# Fitting a nanobody to a RidA family protein

A surface that mixes aromatic rings, acidic side chains and exposed backbone poses a chemical problem: a binder must cover the greasy parts while supplying partners for the polar groups it takes out of water. Here that surface belongs to a RidA family protein from Cellvibrio sp., and the binder is a nanobody.

Target sequence: MKFFASCLICIFLSACTSKNIERHQINSWEADIGYSQIVKHGNLFYFSGVTCGGATDADALPMCYQALDDLLKKMNLTRDKIIQETIYARNIENLKKQIPMRKQWYGEHFPAATWVQVDRLYDESHRFEIELIVSE

Starting nanobody: QVKLEESGGGLVQAGGSLRLSCAASGSLSSYFVMGWFRQAPGKEREFVADILISLDKTYYADSVKGRFTIYRDNYKNTVYLQMNSLKPEDTAVYYCNAQLGLGSPNYWGQGTQVTVSS

Predicted complex (target, then binder):
């Protein structure tokens, strides 16, 4: 009896450590257009790009970080767990002006970062798109 | 910045109809998705319907498919929810919802009460 219980525990623990792919679709439209807001594989969370707009780039970028905070909270993650950030900017010079605000948002733990200018995001009014990789 | 104003709620008998309106600030073309959620007392807010603006595609919760229709009027910058064949379980506060971009923050209206009497 004790020996069989030990085997069941080992099997259960092995299954719990399986590196499954978990796809978190939050919105009704995600499946129809082939999109998952967050994909977890092992201890890594891959965040689909969050787009943001607004009257100015200075208004838009904080809205992206607000959306990222909301997603981090939903997954019980914190900013210091972000290991990679890619920013796609409609205007790279305006992104450079936002470096102090971005640095303050991260505090002391900076991710691997890529910053690139692009001609167009999903909607003409979008100014930035940010995608993340986040660790447990 | 984003302002969403709901109207059209009220009291209706089971089997009746209501049309909710959500007037948005600015052009609808600046929105990625707009839609409706509802919340009954003591329950979590739940998805009802939305429209993906640029693709003009609509999505519905299973509980409302065939009874509710979401559509828009770009001239009025307004999204509508036509609710037909209403049931007592449709009783809730209905909230307009909008996002400006993929995964961006949610904006909410103040809510409008819908009460369906049996």
């Amino acid at each position: 009896m004790k020996f069989f219980a030990s085997c069941l525990i080992c099997i259960f623990l092995s299954a719990c450590t399986s590196k499954n792919i978990e796809r978190h679709q939050i919105n009704s439209w995600e499946a129809d257009i082939g999109y998952s807001q967050i994909v977890k594989h092992g201890n890594l969370f891959y965040f689909s790009g969050v787009t943001c707009g607004g009257a100015t780039d200075a208004d838009a970028l904080p809205m992206c970080y607000q959306a990222l905070d909301d997603l981090l909270k939903k997954m019980n993650l914190t900013r210091d767990k972000i290991i990679q950030e890619t920013i796609y900017a409609r205007n790279i010079e305006n992104l450079k002006k936002q470096i102090p605000m971005r640095k303050q948002w991260y505090g002391e733990h900076f991710p691997a970062a890529t910053w690139v200018q692009v001609d167009r995001l999903y909607d003409e009014s979008h100014r930035f798109e940010i995608e993340l990789i986040v660790s447990e | 910045q984003v302002k969403l104003e709901e109207s059209g709620g009220g009291l209706v008998q089971a089997g009746g109809s209501l049309r909710l309106s959500c007037a948005a600030s600015g052009s609808l073309s600046s929105y990625f998705v707009m839609g409706w959620f509802r919340q009954a007392p003591g329950k979590e807010r739940e998805f009802v319907a939305d429209i993906l603006i640029s693709l003009d595609k609509t999505y519905y919760a299973d509980s409302v498919k065939g009874r509710f229709t979401i559509y828009r009027d770009n001239y009025k910058n307004t999204v509508y929810l036509q609710m037909n064949s209403l049931k007592p379980e449709d009783t809730a506060v209905y909230y307009c919802n909008a996002q400006l971009g993929l995964g961006s923050p949610n904006y909410w209206g103040q809510g409008t009460q819908v009460t369906v009497s049996s």

All structures and binding outcomes here are computed, with none measured in the laboratory. Numbering runs sequentially along each chain rather than following an antibody scheme.

The nanobody's binding loops, CDR1, CDR2 and CDR3, gather around target Trp29 and Tyr122. Each design makes several swaps in the working design, initially the starting nanobody, and these carry forward only if predicted binding improves.

## Design 1

Tyrosine goes in place of Phe32, arginine in place of Ser54 and tyrosine in place of Ser104. Phe32 rests against target Trp29 and Tyr122, Ser54 hydrogen-bonds to that tyrosine, and Ser104 grazes target Thr51 and Ala67.

These swaps severely compromise predicted affinity. No reliable binding arrangement emerges, so contacts cannot show which is responsible.

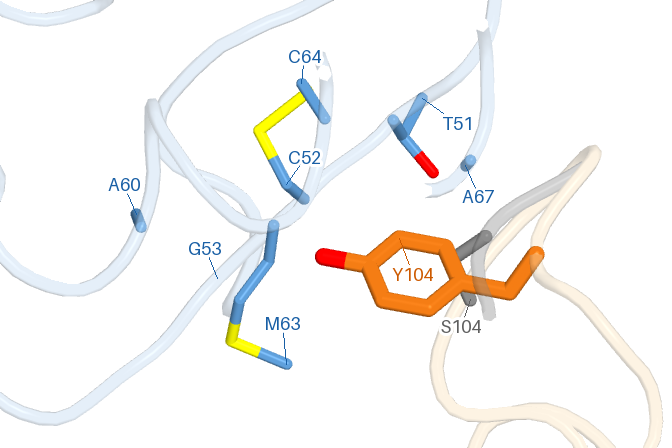
Tyrosine (orange) in place of Ser104 (gray), near target Thr51, Met63 and Ala67 (blue). Here and below, any dashes link polar atoms that lie close in one sampled model; the text follows the consensus of the predictions, so the two can differ.

## Design 2

This design has leucine in place of Ser29, tyrosine in place of Gly101 and tryptophan in place of Ser104. The originals only brush the target, at Asp123, Thr51, His126 and Ala67.

Its predicted affinity, set against the working design, comes out even. Tyr101 covers target Thr51, Cys52, Gly53 and His126, and Trp104 meets target Ala67. Losses elsewhere, including Leu102's contact with target Tyr122, may cancel these gains.

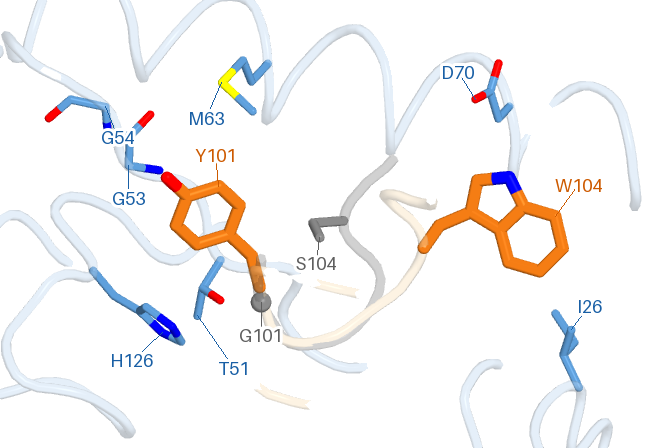
Tyrosine and tryptophan in place of Gly101 and Ser104, near target Thr51, Met63 and His126.

## Design 3

Tyrosine goes in place of Ser29, and asparagine in place of both Lys57 and Gln99. Lys57 forms a salt bridge with target Asp32; the others skim target Asp123 and Asn27.

Judged against the working design, the modelled hold is far looser. The binder's placement is uncertain, but neutral asparagine cannot keep the salt bridge, a plausible cost.

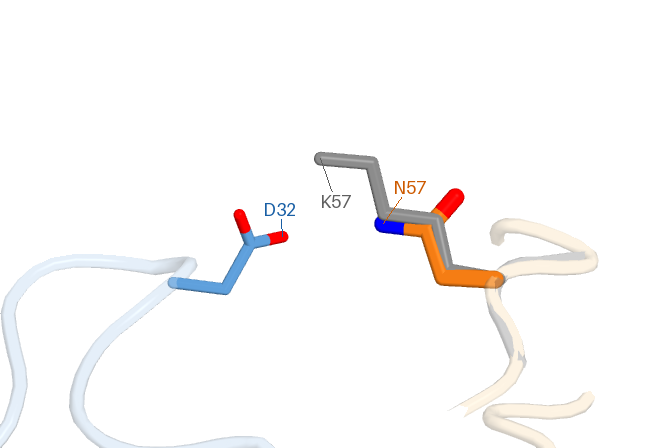
Asparagine in place of Lys57, overlaid on the earlier pose beside target Asp32.

## Design 4

The swaps are asparagine in place of Leu52 and isoleucine in place of Leu102. Both leucines touch target Trp29; Leu102 also meets target Tyr35 and Tyr122 and hydrogen-bonds through its backbone to target Thr51.

The predicted grip loosens. Without a trustworthy complex, disturbed packing around the target's tryptophan is only a guess.

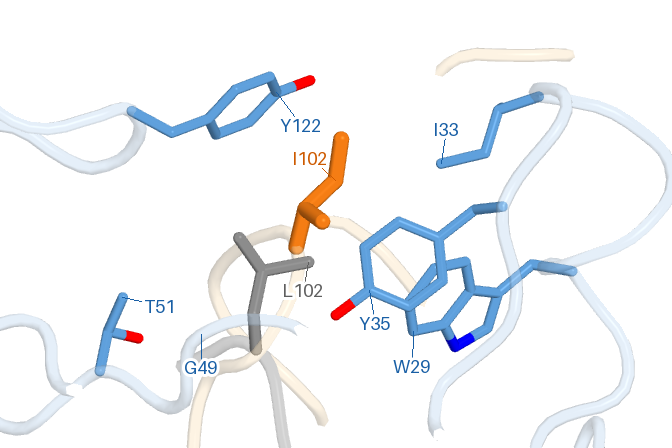
Isoleucine in place of Leu102, among target Trp29, Tyr35, Thr51 and Tyr122.

## Design 5

Tyrosine stands in place of Phe32, which contacts target Trp29 and Tyr122, and serine in place of Gly101, which grazes target Thr51 and His126.

The pair sharply compromises predicted affinity, leaving no dependable pose. Tyr32 is shared with design 1, suggesting that its added hydroxyl suits this aromatic patch poorly.

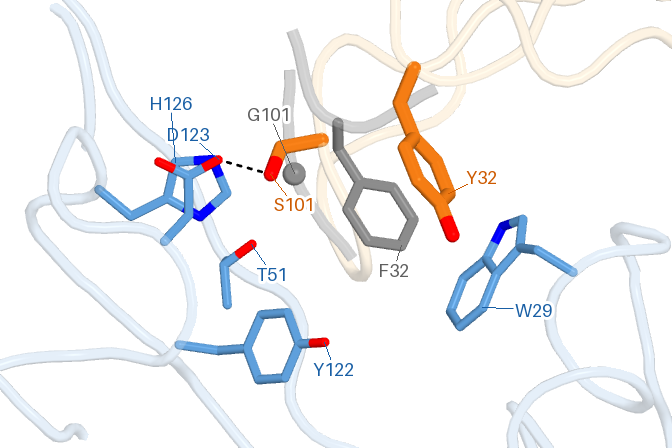
Tyrosine and serine in place of Phe32 and Gly101, near target Trp29, Tyr122 and His126.

## Design 6

Tyrosine goes in place of Ser29, arginine in place of Leu55 and isoleucine in place of Leu102. Ser29 brushes target Asp123, Leu55 brushes target Ile33 and Tyr122, and Leu102 pairs its backbone with target Thr51.

Computed affinity comes out behind the working design's. Tyr29 finds no lasting partner, while Arg55 forms a salt bridge with target Asp32. Ile102 stays among the target's rings but loses the bonds to Thr51, which may outweigh the new bridge.

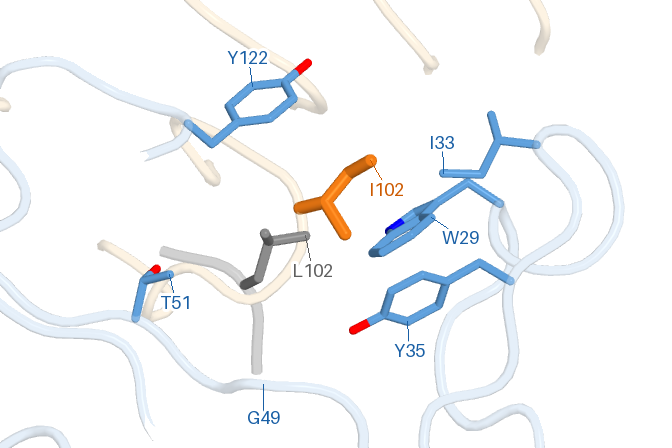
Isoleucine in place of Leu102, beside target Trp29, Ile33, Tyr35 and Thr51.

## Design 7

Tyrosine stands in place of both Phe32 and Leu52, each of which lies against target Trp29.

Judged against the working design, the predicted hold is much looser. The complex is unresolved, though two larger, more polar side chains could crowd the target's tryptophan.

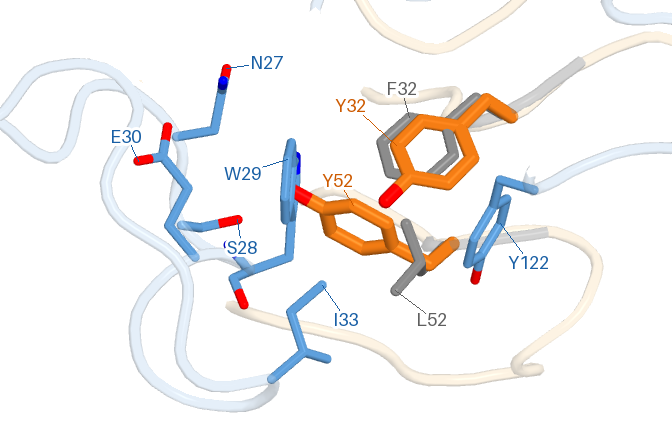
Tyrosines in place of Phe32 and Leu52, overlaid on the earlier pose near target Trp29 and Tyr122.

## Design 8

CDR3 receives isoleucine in place of Leu102 and tryptophan in place of Pro105. Leu102 engages target Thr51 and the aromatic patch, while Pro105 rests on a target helix at Met63, Gln66 and Ala67.

The predicted grip tightens, and this becomes the working design. Trp105 spreads across target Cys52, Gly53, Gly54, Met63, Ser125 and His126. Ile102 keeps the bonds to target Thr51, and Ser104 gains hydrogen bonds to the target backbone at Thr51 and Met63. The broad indole ring plausibly buries surface that proline cannot reach, although neither swap is tested alone.

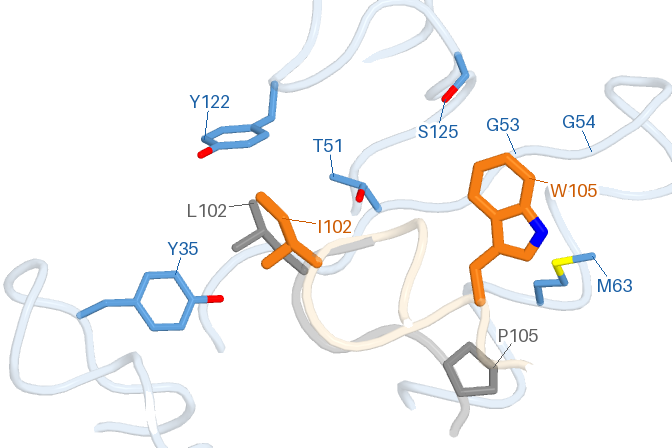
Isoleucine and tryptophan in place of Leu102 and Pro105, with target Thr51, Gly53, Met63 and Tyr122.

## Design 9

Arginine goes in place of Tyr59, threonine in place of Gly101 and phenylalanine in place of Ser104. Tyr59 covers target Ser28 and Trp29 and hydrogen-bonds to target Asp32; Gly101 makes glancing contact, and Ser104 bonds to the target backbone.

The swaps greatly compromise predicted affinity. No convincing pose remains, perhaps because the hydrogen-bonding hydroxyls of Tyr59 and Ser104 are gone.

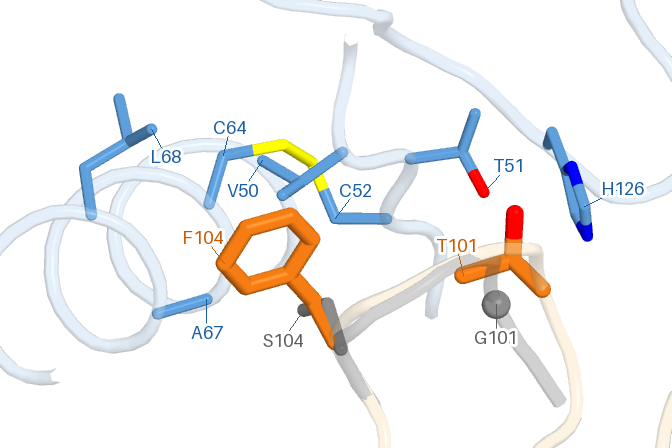
Threonine and phenylalanine in place of Gly101 and Ser104, overlaid on the earlier pose near target Thr51, Ala67 and His126.

## Design 10

This design has leucine in place of Phe32, the neighbour of target Trp29 and Tyr122, and tyrosine in place of Gly101, which skims target Thr51 and His126.

Its expected affinity comes out even with the working design's. Tyr101 packs broadly and hydrogen-bonds to the backbone of target Gly54. However, Leu32 misses target Trp29 and Ser104 loses its hydrogen bonds, so gains and losses may balance.

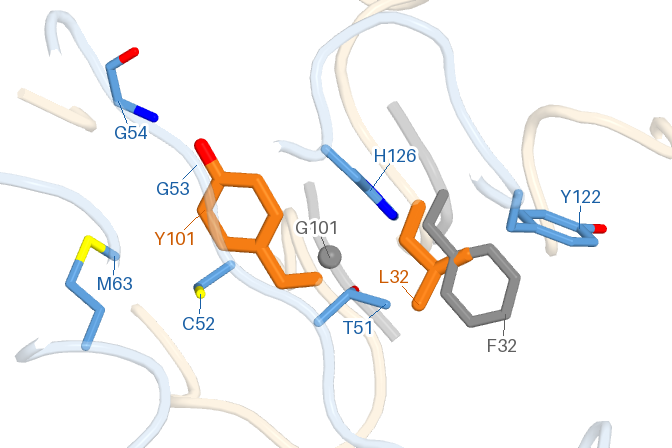
Leucine and tyrosine in place of Phe32 and Gly101, near target Gly54, Tyr122 and His126.

## Design 11

Isoleucine goes in place of Met34, arginine in place of Ile53 and tyrosine in place of Gly101. The first two positions have no consistent target contact; Gly101 lightly touches target Thr51 and His126.

The modelled hold is firmer than the working design's, and all three swaps carry forward. Arg53 forms a salt bridge with target Asp123, while Ile34 stays off the interface. Tyr101 lies across target Thr51, Cys52, Gly53, Met63 and His126 and bonds to the Gly54 backbone. Since earlier Tyr101 designs only break even, the gain may depend on adding the charge pair or retaining Phe32.

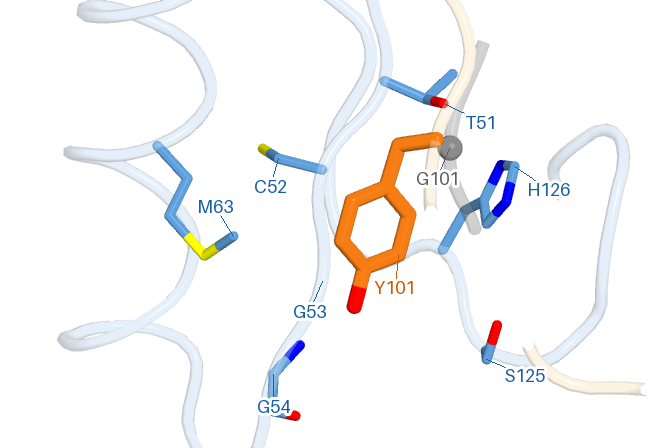
Tyrosine in place of Gly101, against target Thr51, Gly54, Met63 and His126.

## Design 12

The swaps are proline in place of Tyr59, which covers target Ser28, Trp29 and Asp32, and arginine in place of Ile102, which touches target Thr51, Tyr122 and His126.

The predicted grip loosens greatly. Arg102 gains a salt bridge to target Glu129, but Pro59 retains only packing against target Asp32, and Lys57 loses its bridge there. The new charge pair probably cannot repay the damage to CDR2.

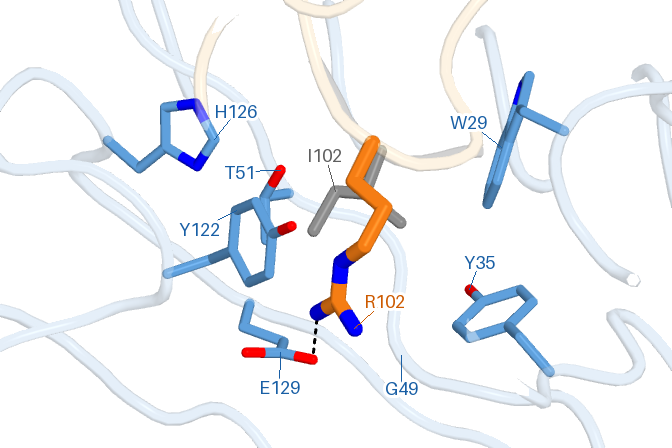
Arginine in place of Ile102, among target Trp29, Tyr35, Thr51 and Glu129.

## Design 13

Proline goes in place of Asp50 and tyrosine in place of Ser54. The originals hydrogen-bond to target Ser28 and Tyr122, respectively.

The pair severely compromises predicted affinity, and the binder finds no settled position. Proline may distort the backbone, or tyrosine may be too large where serine fits.

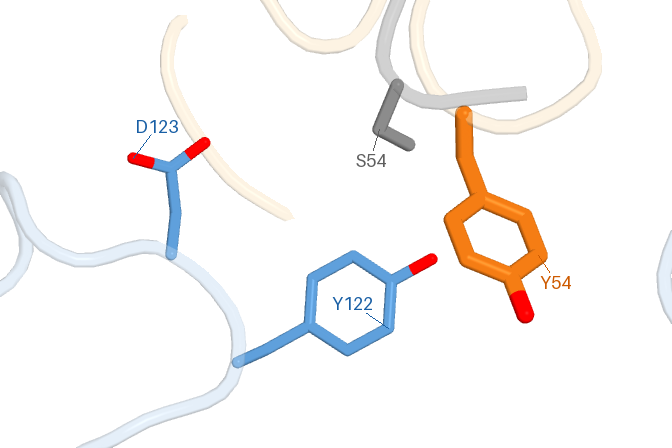
Tyrosine in place of Ser54, beside target Tyr122 and Asp123.

## Design 14

Phenylalanine stands in place of Ile102, which contacts target Thr51, Tyr122 and His126, and threonine in place of Gly103, which grazes target Gln37 and Val50.

Predicted affinity, set against the working design, comes out behind. Phe102 adds target Trp29, Tyr35 and Val50, and Thr103 reaches target Asn27 and Ala67. Yet Leu52 leaves target Trp29 and Lys57 loses its salt bridge, suggesting that bulk here displaces CDR2.

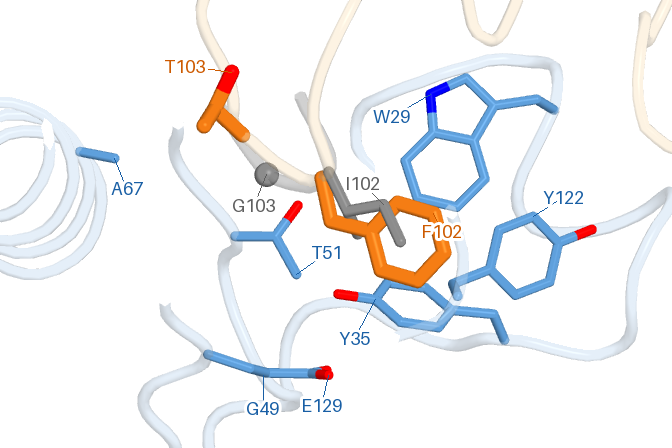
Phenylalanine and threonine in place of Ile102 and Gly103, near target Trp29, Tyr35 and Ala67.

## Design 15

Asparagine goes in place of Leu52, lysine in place of Gln99 and aspartate in place of Asn106. Leu52 touches target Trp29, Gln99 hydrogen-bonds to target Asn27, and Asn106 has no regular partner.

Judged against the working design, the computed hold is neither firmer nor looser. Asn52 and Lys99 preserve their predecessors' contacts. Elsewhere, gains at target Ile33, Gly53 and His126 may offset losses around target Tyr122.

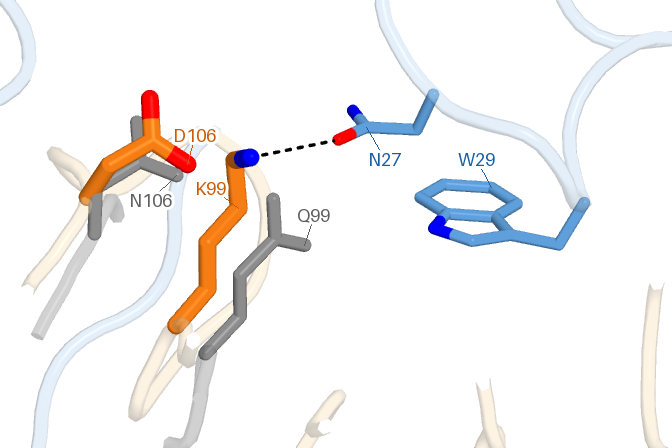
Lysine and aspartate in place of Gln99 and Asn106, with target Asn27 and Trp29.

## Design 16

This design has histidine in place of Lys57, serine in place of Gly103 and methionine in place of Trp105. Lys57 pairs with target Asp32, Gly103 skims target Gln37 and Val50, and Trp105 now rests on target Met63 and Ala67.

The predicted grip loosens. Ser103 hydrogen-bonds to target Asn27 and Gln37, but His57 trades the salt bridge for a hydrogen bond, Met105 makes no lasting contact, and Tyr59 loses much of its footing. Those losses likely dominate.

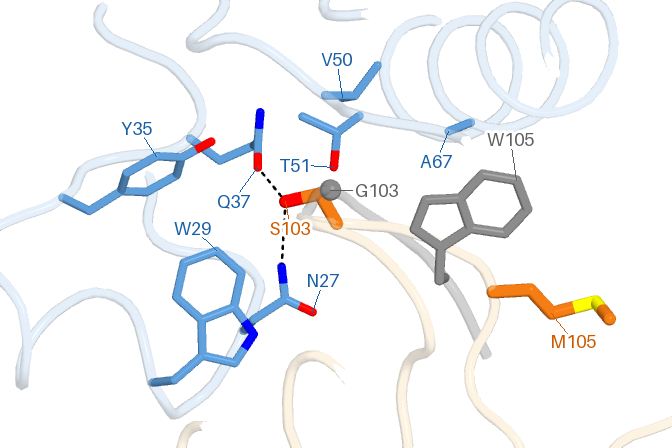
Serine and methionine in place of Gly103 and Trp105, near target Asn27, Gln37 and Ala67.

## Design 17

Tyrosine goes in place of both Phe32 and Ser54, and serine in place of Asp50. Phe32 and Ser54 both contact target Tyr122, while Asp50 bonds to target Ser28.

The swaps heavily compromise predicted affinity. There is no credible complex to inspect, but both tyrosines also appear in earlier steep losses, making either a suspect.

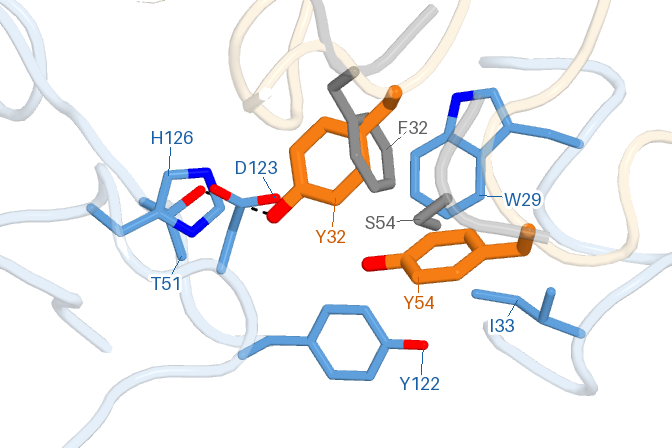
Tyrosines in place of Phe32 and Ser54, near target Trp29, Tyr122 and Asp123.

## Design 18

Threonine goes in place of Val33, lysine in place of Gln99 and aspartate in place of Asn106. Val33 brushes target Trp29, Gln99 hydrogen-bonds to target Asn27, and Asn106 lacks a stable contact.

Predicted affinity comes out ahead of the working design's, and the swaps are kept. Thr33 and Lys99 only graze those same target residues, and Asp106 remains unengaged, so contacts do not explain the gain.

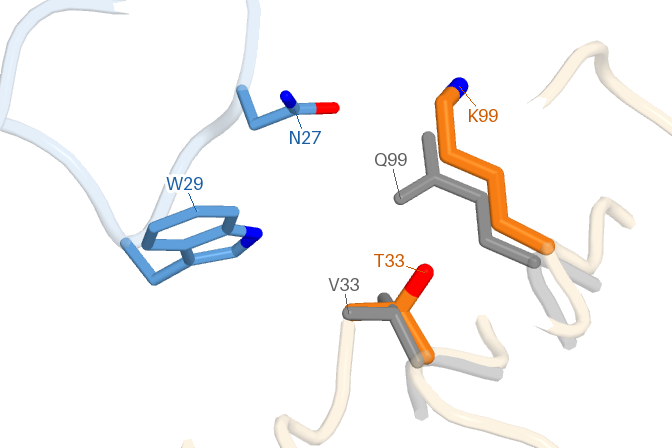
Threonine and lysine in place of Val33 and Gln99, beside target Asn27 and Trp29.

## What this target wants

Design 18 is the best overall, combining the swaps of designs 8, 11 and 18. It is predicted to bind far better than the start, with moderate confidence in its modelled interface.

Final nanobody: QVKLEESGGGLVQAGGSLRLSCAASGSLSSYFTIGWFRQAPGKEREFVADILRSLDKTYYADSVKGRFTIYRDNYKNTVYLQMNSLKPEDTAVYYCNAKLYIGSWDYWGQGTQVTVSS

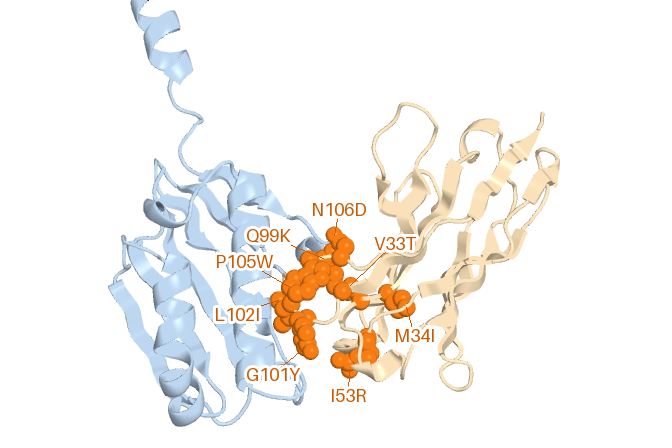
The final complex, with the target pale blue, the binder pale orange and side chains that differ from the start as orange spheres.

The predictions favor nonpolar cover for target Trp29 and Tyr122, supplied by binder Phe32, Leu52 and Ile102, with the backbone of Ile102 bonded to target Thr51. They also favor large aromatics at binder positions 101 and 105, covering the target's Gly53 loop and Met63 helix.

In CDR2, the favored pattern pairs positive Arg53 and Lys57 with target Asp123 and Asp32. Binder Asp50, Ser54 and Tyr59 supply hydrogen bonds, while Tyr59's ring and framework Phe47 lie against target Ser28.

Designs with tyrosine at binder position 32 or 54, proline at 50 or 59, or replacements for Lys57 or Gly103 all fare worse in prediction, as do those with arginine or phenylalanine at 102. Because the swaps come in groups, these are warnings about combinations. Above all, the predictions disfavor buying new contacts at the expense of those already holding target Asp32 and Thr51.